# Tuning a minibinder against a C1q domain-containing protein

The target is a C1q domain-containing protein from Eupercaria, possibly a single domain of it: MFTAVADKGGNLGPFEADTTVVYNKVITNIGNAYDGTSGIFKAPVAGYYYFTFFYHAGANSKSALKLMKSDSCIVEAFEKNPGSADNAGNAAFLQLNENDQVYVRLSPENRIWASGYTTTFSGFLVSGM

The starting design is a minibinder of 63 residues: SSIPERILKKALKEAKEILRESKSEEQKREFIRNLEDWLRGEAGEEYQHNISDVIRELKKILN

In silico complex, binder last:
């Protein structure tokens, strides 16, 4: 079980390429499966997991995030804010094998607010195999 | 902290699909218990009724 926050002192992005979001402020990391330097969760056992990612989407900007399993996109959150900031995010159940990698990807030329406690990534094992 | 209502509705729909797969009753109960514990730990007091509604609906899948 983990919860981590991206706290970069402002906006994260834009970048020219797909970028792994590193949630650098680790709040909880029971089982040590999340790596706060790489931004990658590595499944310690096979089972069903539940992941959430929530973030603040800035006004007049694009903020697309994808929950990734290896190279596969599982779910996406996308905001194209016309005039005001709003809260965004998504969640998914995901069946994983041991050592499967899960992370959040920021799309090229998008940006998110990464300050304080509003940009979060969490996951936990719901049911073992 | 808070969990948006749309996320709770999505979780209910997806959890129902997972639980209808070939799982033992014990596996279903473990799944529902662990999900409930996590959701209640993440959500503020005002969302506890919504979580209770989600869990009640999931428990209807149990025999």

The site lies across the target's β-strands and is rich in aromatic side chains, including Tyr48, Tyr50, Phe54, Phe93 and Phe124. The binder lays its first and second helices against this surface. Nothing here is measured experimentally; structures and binding effects alike are computational predictions.

Each candidate introduces mutations into the parent sequence, meaning the best binder so far, and is compared with it.

## 1. Ile3Leu

Binder Ile3, near the start of the first helix, has no persistent contact with the target. Carrying Ile3Leu, the binder is predicted to bind better than the parent sequence. The leucine rests against target Phe54 and Ala88. The two side chains are isomers, so the gain probably comes from a better fit of shape. Leu3 is carried forward.

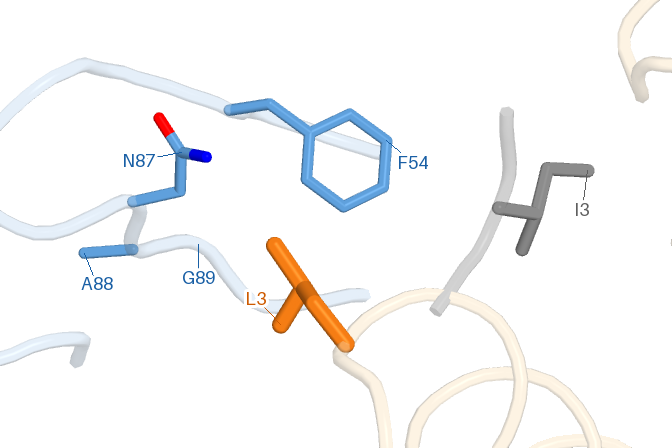
Ile3Leu beside target Phe54, Asn87, Ala88 and Gly89, with the old binder overlaid on the new pose (old side chain gray, new orange, target residues blue). The close-ups each come from a single predicted structure, whose polar contacts are dashed; the description keeps to bonds found in a majority of the models.

## 2. Ile7Asn/Leu35Phe

In the binder's first helix, Ile7 meets target Phe54, Asn90 and Ala91; in its second, Leu35 meets target Phe93. Following Ile7Asn/Leu35Phe, the modelled complex is far less stable. No reliable pose emerges. Burying a polar amide could be costly, as could crowding the interface with a ring, but the two effects cannot be separated.

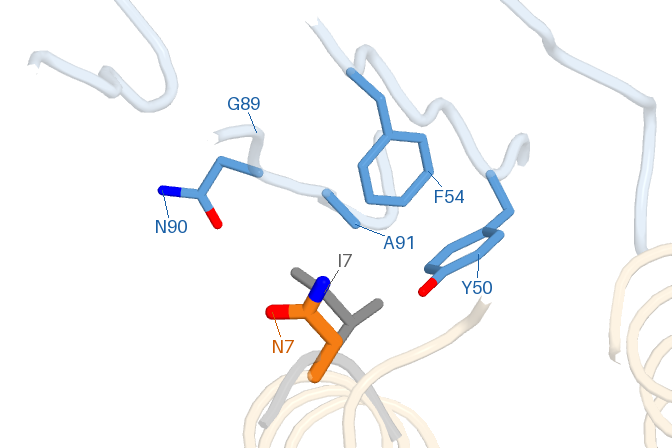
Ile7Asn with target Tyr50, Phe54, Gly89, Asn90 and Ala91.

## 3. Lys10Leu/Ile18Tyr

Along the binder's first helix, Lys10 hydrogen-bonds to the backbone of target Ala91, and Ile18 lies against target Tyr48 and Phe93. Computationally, the binder carrying Lys10Leu/Ile18Tyr compares very unfavorably with the parent sequence. Its placement is uncertain. Leucine's side chain cannot hydrogen-bond, and tyrosine may be too bulky; either could be responsible.

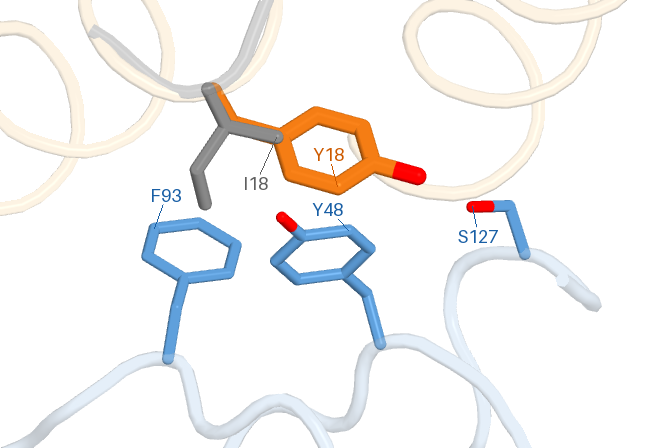
Ile18Tyr overlaid on the parent pose, near target Tyr48, Phe93 and Ser127.

## 4. Phe31Arg

Binder Phe31, in the second helix, nestles among target Tyr48, Phe93, Val126 and Ser127. The predicted affinity conferred by Phe31Arg trails that of the parent sequence by a wide margin. There is no dependable structure to inspect, but this largely nonpolar patch probably suits a phenyl ring much better than a charged group that needs water or polar partners.

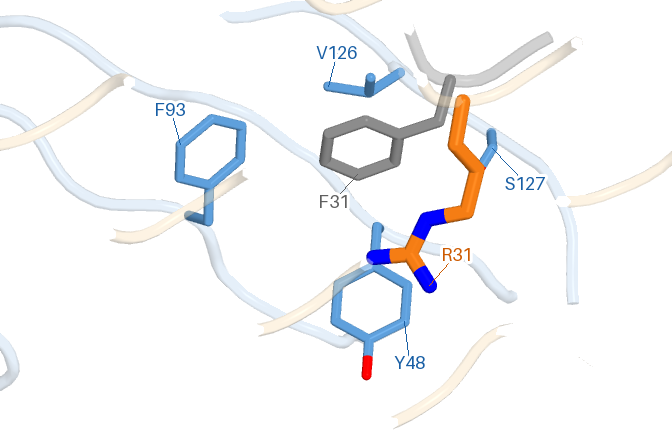
Phe31Arg overlaid on the parent pose, among target Tyr48, Phe93, Val126 and Ser127.

## 5. Ile7Val/Ala15Leu

Binder Ile7 covers target Phe54, Asn90 and Ala91, while Ala15, further along the same helix, touches target Phe93. When it comes to Ile7Val/Ala15Leu, predicted binding gets much worse. The binder cannot be placed with confidence. Valine may leave a gap, or leucine may push the helix away where alanine allows a close approach.

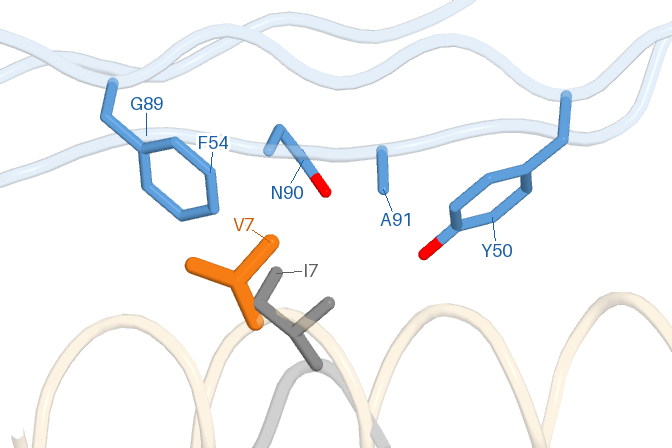
Ile7Val with target Tyr50, Phe54, Gly89, Asn90 and Ala91.

## 6. Lys23Phe/Asn34Phe

Binder Lys23, in a loop, only grazes target Tyr48. Binder Asn34, in the second helix, leans on target Val126 and hydrogen-bonds to its backbone. With Lys23Phe/Asn34Phe, computed binding suffers badly. The new contacts are uncertain. Phenylalanine cannot replace the amide's hydrogen bond, which is a plausible cause, although the loop mutation may also contribute.

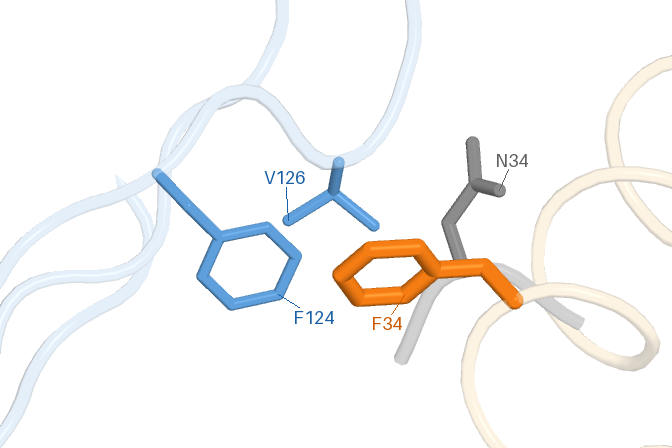
Asn34Phe overlaid on the parent pose, beside target Phe124 and Val126.

## 7. Ile18Met

Binder Ile18, which contacts target Tyr48 and Phe93, now changes alone. Carrying Ile18Met, the binder is expected to bind far worse than the parent sequence. The prediction gives no trustworthy pose. Methionine is also hydrophobic, so the position seems to depend on isoleucine's compact, branched shape, which a longer, flexible chain does not reproduce.

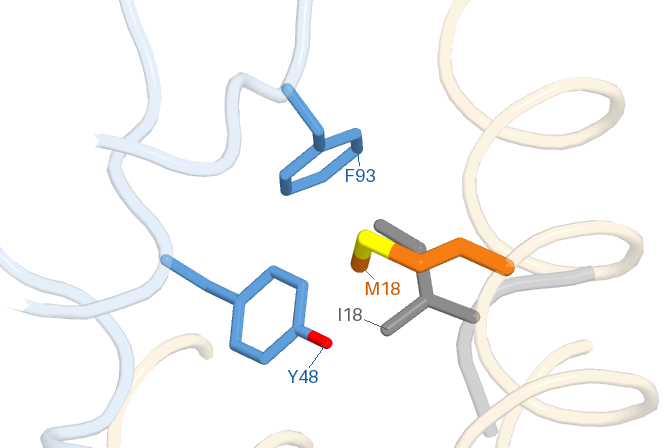
Ile18Met beside target Tyr48 and Phe93.

## 8. Ile18Leu/Leu35Ile

Binder Ile18 and Leu35 approach target Phe93 from different helices, and the former also reaches target Tyr48. Following Ile18Leu/Leu35Ile, the complex is predicted to be much less stable.

Binder Leu18 keeps target Tyr48 but loses Phe93, while binder Ile35 touches target Phe93 and Val126. Elsewhere, binder Glu42 picks up target Met1, and binder Lys10 loses its hydrogen bond to target Ala91. Merely moving side-chain branches apparently disturbs the fit, though neither mutation can be blamed alone.

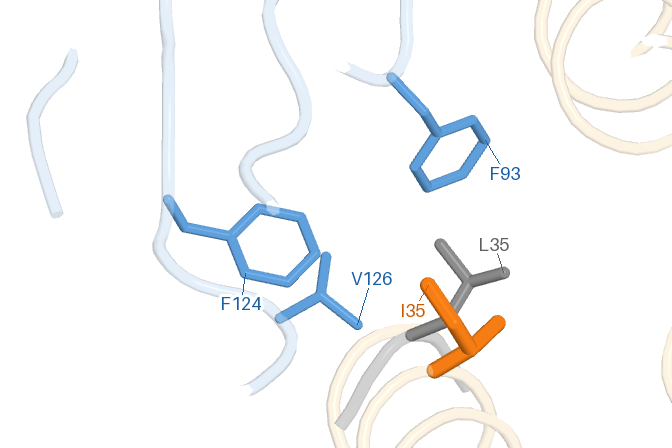
Leu35Ile with target Phe93, Phe124 and Val126.

## 9. Glu21Leu/Phe31Tyr

Binder Glu21, late in the first helix, hydrogen-bonds to target Tyr48, and binder Phe31 sits against target Tyr48, Phe93, Val126 and Ser127. Computationally, the binder carrying Glu21Leu/Phe31Tyr binds far less favorably than the parent sequence. Its pose is unresolved. The cost may lie in the lost hydrogen bond or in fitting a hydroxyl into a snug, nonpolar space.

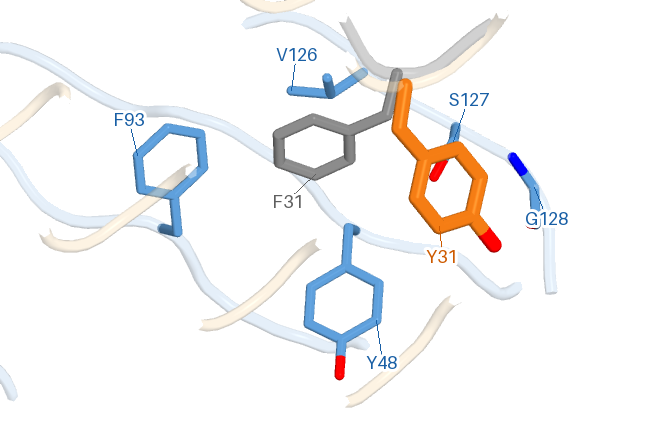
Phe31Tyr overlaid on the parent pose, near target Tyr48, Phe93, Val126, Ser127 and Gly128.

## 10. Leu3Asn/Glu14Lys

In the binder's first helix, Leu3 contacts target Phe54 and Ala88, and Glu14 lies along target Phe93. The predicted affinity conferred by Leu3Asn/Glu14Lys falls far short of the parent's. No convincing arrangement is found. Asparagine may give up useful hydrophobic contact, while the charge reversal could unsettle a helix already rich in lysine.

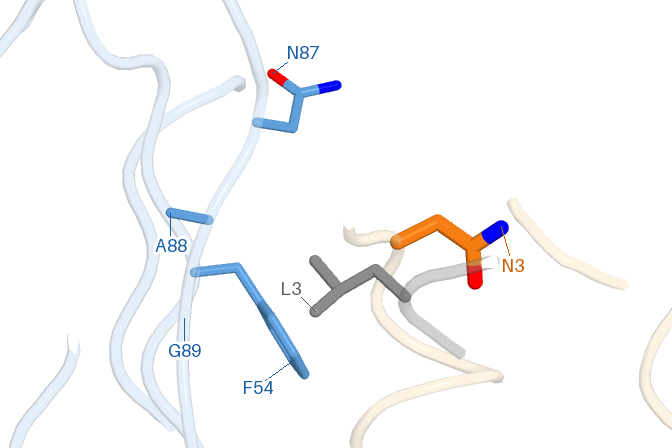
Leu3Asn with target Phe54, Asn87, Ala88 and Gly89.

## 11. Ser22Met/Glu42Phe

Binder Ser22, in the loop after the first helix, makes no lasting target contact. Binder Glu42, ending the second helix, just brushes target Thr3 and Ser122. Now, when it comes to Ser22Met/Glu42Phe, predicted binding gets better.

The methionine reaches target Tyr48, and the phenylalanine meets target Phe54. Binder Gln27 and Glu30 also gain hydrogen bonds to target Ser127, and the glutamine bonds to the backbone of target Gly128. Covering aromatic rings at both ends of the site plausibly helps, although each mutation's share is unknown. Both enter the parent sequence.

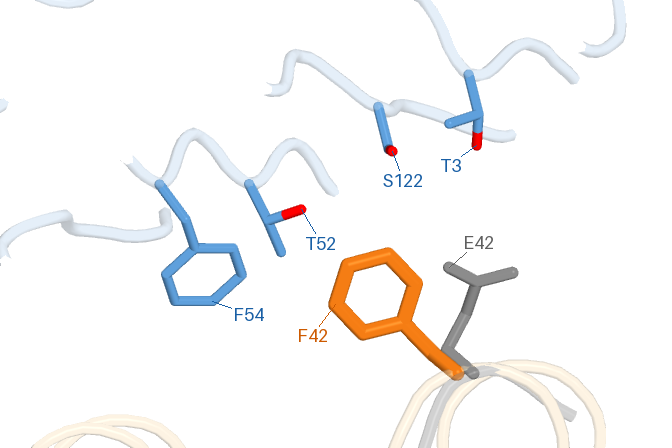
Glu42Phe with target Thr3, Thr52, Phe54 and Ser122.

## 12. Phe42Gln/Ala43Tyr

Binder Phe42 rests on target Phe54, while binder Ala43, in the adjoining loop, has no consistent target partner. With Phe42Gln/Ala43Tyr, modelled binding improves.

The tyrosine takes over the contact with target Phe54, and the glutamine only skims target Thr3 and Ser122. Binder Leu35 also gains target Phe124. The loop may present a ring at a better angle than the helix does, letting nearby residues settle. Both mutations are kept, alongside binder Leu3 and Met22.

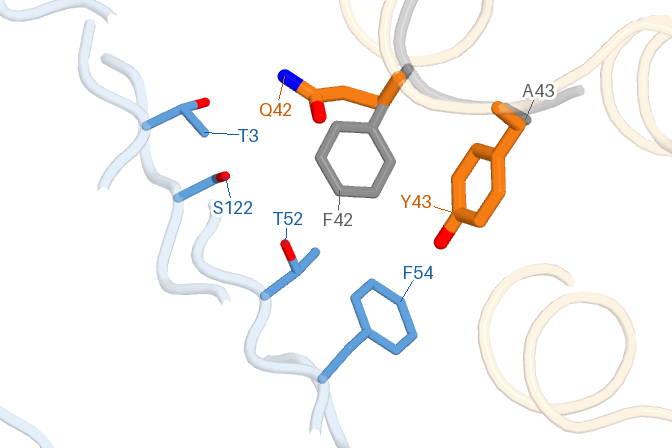
Phe42Gln/Ala43Tyr with target Thr3, Thr52, Phe54 and Ser122.

## 13. Ala11Asp/Trp38Phe

Binder Ala11, in the first helix, touches target Tyr50. Binder Trp38, in the second, spans target Tyr50, Thr52, Ser122 and Phe124. Carrying Ala11Asp/Trp38Phe, the binder is predicted to bind much like the parent sequence, which is retained.

The aspartate hydrogen-bonds to target Tyr50 and lies against it and Phe93. The smaller ring keeps tryptophan's partners except target Thr52. Binder Lys10 gains a hydrogen bond to target Asn90 and binder Leu39 meets target Tyr50, but binder Leu35 loses target Phe124. Gains and losses may cancel.

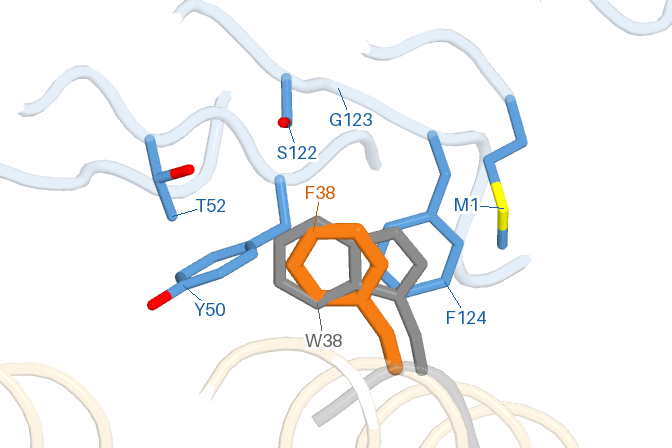
Trp38Phe with target Met1, Tyr50, Thr52, Ser122, Gly123 and Phe124.

## 14. Leu3Val

Binder Leu3 now contacts target Phe54, Asn87, Ala88 and Gly89. Following Leu3Val, the modelled complex is about equally stable, so leucine stays. Valine reaches the same residues, and binder Ile7 gains contact with target Ala91. Since valine branches like the original isoleucine, branching alone cannot explain leucine's earlier advantage; the surrounding sequence may matter too.

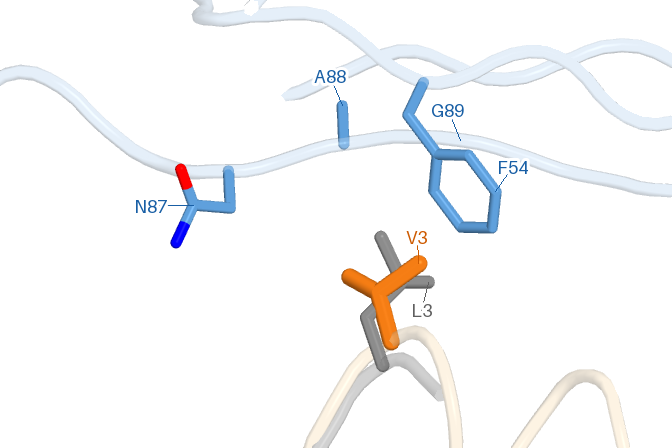
Leu3Val with target Phe54, Asn87, Ala88 and Gly89.

## 15. Asn34Asp/Leu39Val

In the binder's second helix, Asn34 touches target Val126 and hydrogen-bonds to its backbone, while Leu39 scarcely reaches target Tyr50. Computationally, Asn34Asp/Leu39Val binds much less favorably than the parent sequence. No pose is well supported. Charged aspartate cannot donate a hydrogen bond as asparagine can, which would fit candidate 6, but valine's weaker preference for helices could also matter.

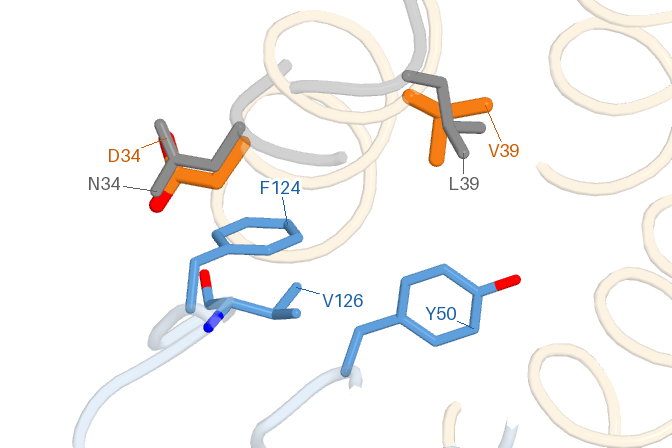
Asn34Asp/Leu39Val with target Tyr50, Phe124 and Val126.

## 16. Lys10His/Gln42Val

Binder Lys10 hydrogen-bonds to the backbone of target Ala91, and binder Gln42 lightly touches target Thr3 and Ser122. The computed affinity conferred by Lys10His/Gln42Val lags far behind the parent's.

Histidine only grazes target Ala91, valine has no regular target contact, and binder Leu35 loses target Phe124. Histidine is probably too short to make lysine's bond, though the valine may share the blame.

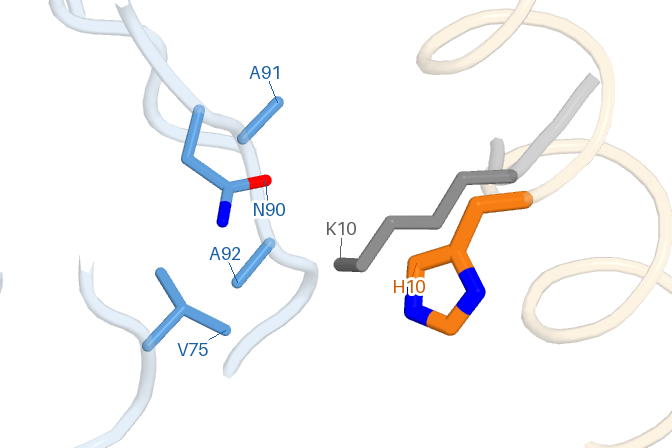
Lys10His with target Val75, Asn90, Ala91 and Ala92.

## 17. Trp38Lys/Gln42Tyr

Binder Trp38 covers target Tyr50, Thr52, Ser122 and Phe124, whereas binder Gln42 has only glancing contact with target Thr3 and Ser122. When it comes to Trp38Lys/Gln42Tyr, predicted binding stays roughly where it is, and the parent sequence stands.

The lysine lies against target Met1 and Phe124 and hydrogen-bonds to the backbone of target Leu125. The new tyrosine contacts target Thr52 and Ser122, hydrogen-bonding to the threonine. Binder Tyr43 trades target Phe54 for a hydrogen bond to target Tyr50, which binder Leu39 also meets, and binder Leu35 shifts from target Phe124 to Val126. This rearrangement may compensate for the missing tryptophan.

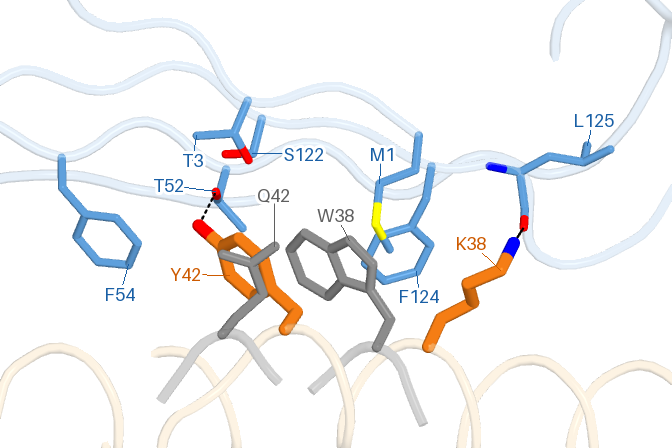
Trp38Lys/Gln42Tyr with target Met1, Thr3, Thr52, Phe54, Ser122, Phe124 and Leu125.

## 18. Ala11Ser

Binder Ala11 sits against target Tyr50. With Ala11Ser, predicted binding is essentially unaffected, and the mutation is not kept. Serine preserves that contact and adds a hydrogen bond to the same tyrosine, which binder Leu39 now touches. However, binder Leu35 loses target Phe124 and binder Trp38 loses target Thr52. The new bond may only repay the lost packing and the cost of taking a hydroxyl out of water.

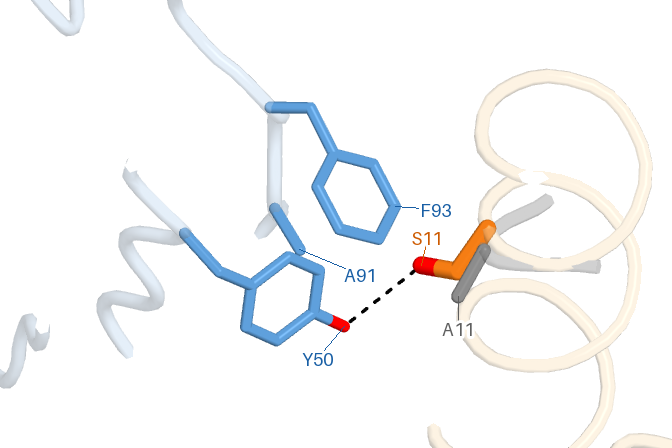
Ala11Ser with target Tyr50, Ala91 and Phe93.

## The best design

Candidate 12 is the best overall: SSLPERILKKALKEAKEILREMKSEEQKREFIRNLEDWLRGQYGEEYQHNISDVIRELKKILN

It differs from the starting design by Ile3Leu/Ser22Met/Glu42Gln/Ala43Tyr and is predicted to bind far better, with a confidently modelled interface.

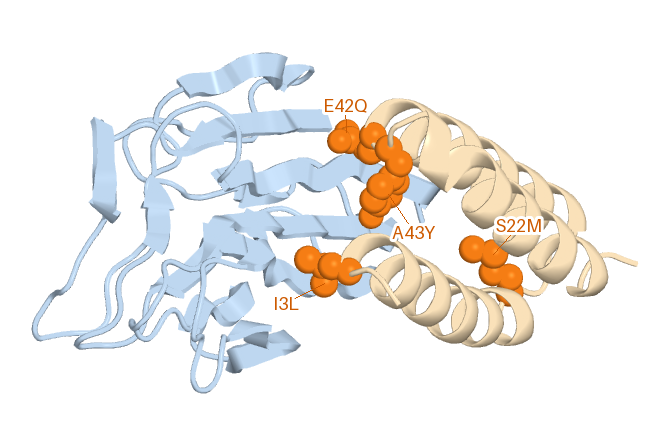
The final complex, with the target pale blue, the binder pale orange and side chains that differ from the start as orange spheres.

## What this target wants from a binder

The predictions favor a closely fitted hydrophobic core over target Tyr48 and Phe93. The clearest evidence is for binder Ile18 and Phe31, where single substitutions are very costly. Paired mutations suggest, less directly, keeping binder Ile7 and Leu35 as they are, Ala15 small, and Lys10 and Asn34 able to hydrogen-bond to the target backbone at Ala91 and Val126.

Around that core, the predictions favor covering the target's aromatic rings: leucine or valine at binder position 3 and tyrosine at 43 against target Phe54, and methionine at binder position 22 against target Tyr48. The last two are supported only as parts of pairs. Binder position 11 accepts a small polar side chain, and binder Trp38 can be replaced when accompanying changes supply other contacts, though neither option brings a predicted gain.

The changes to avoid, on these predictions, are adding charge or bulk to the core, removing the side chains that bond to the target backbone, and assuming that one hydrophobic residue can stand in for another near target Phe93.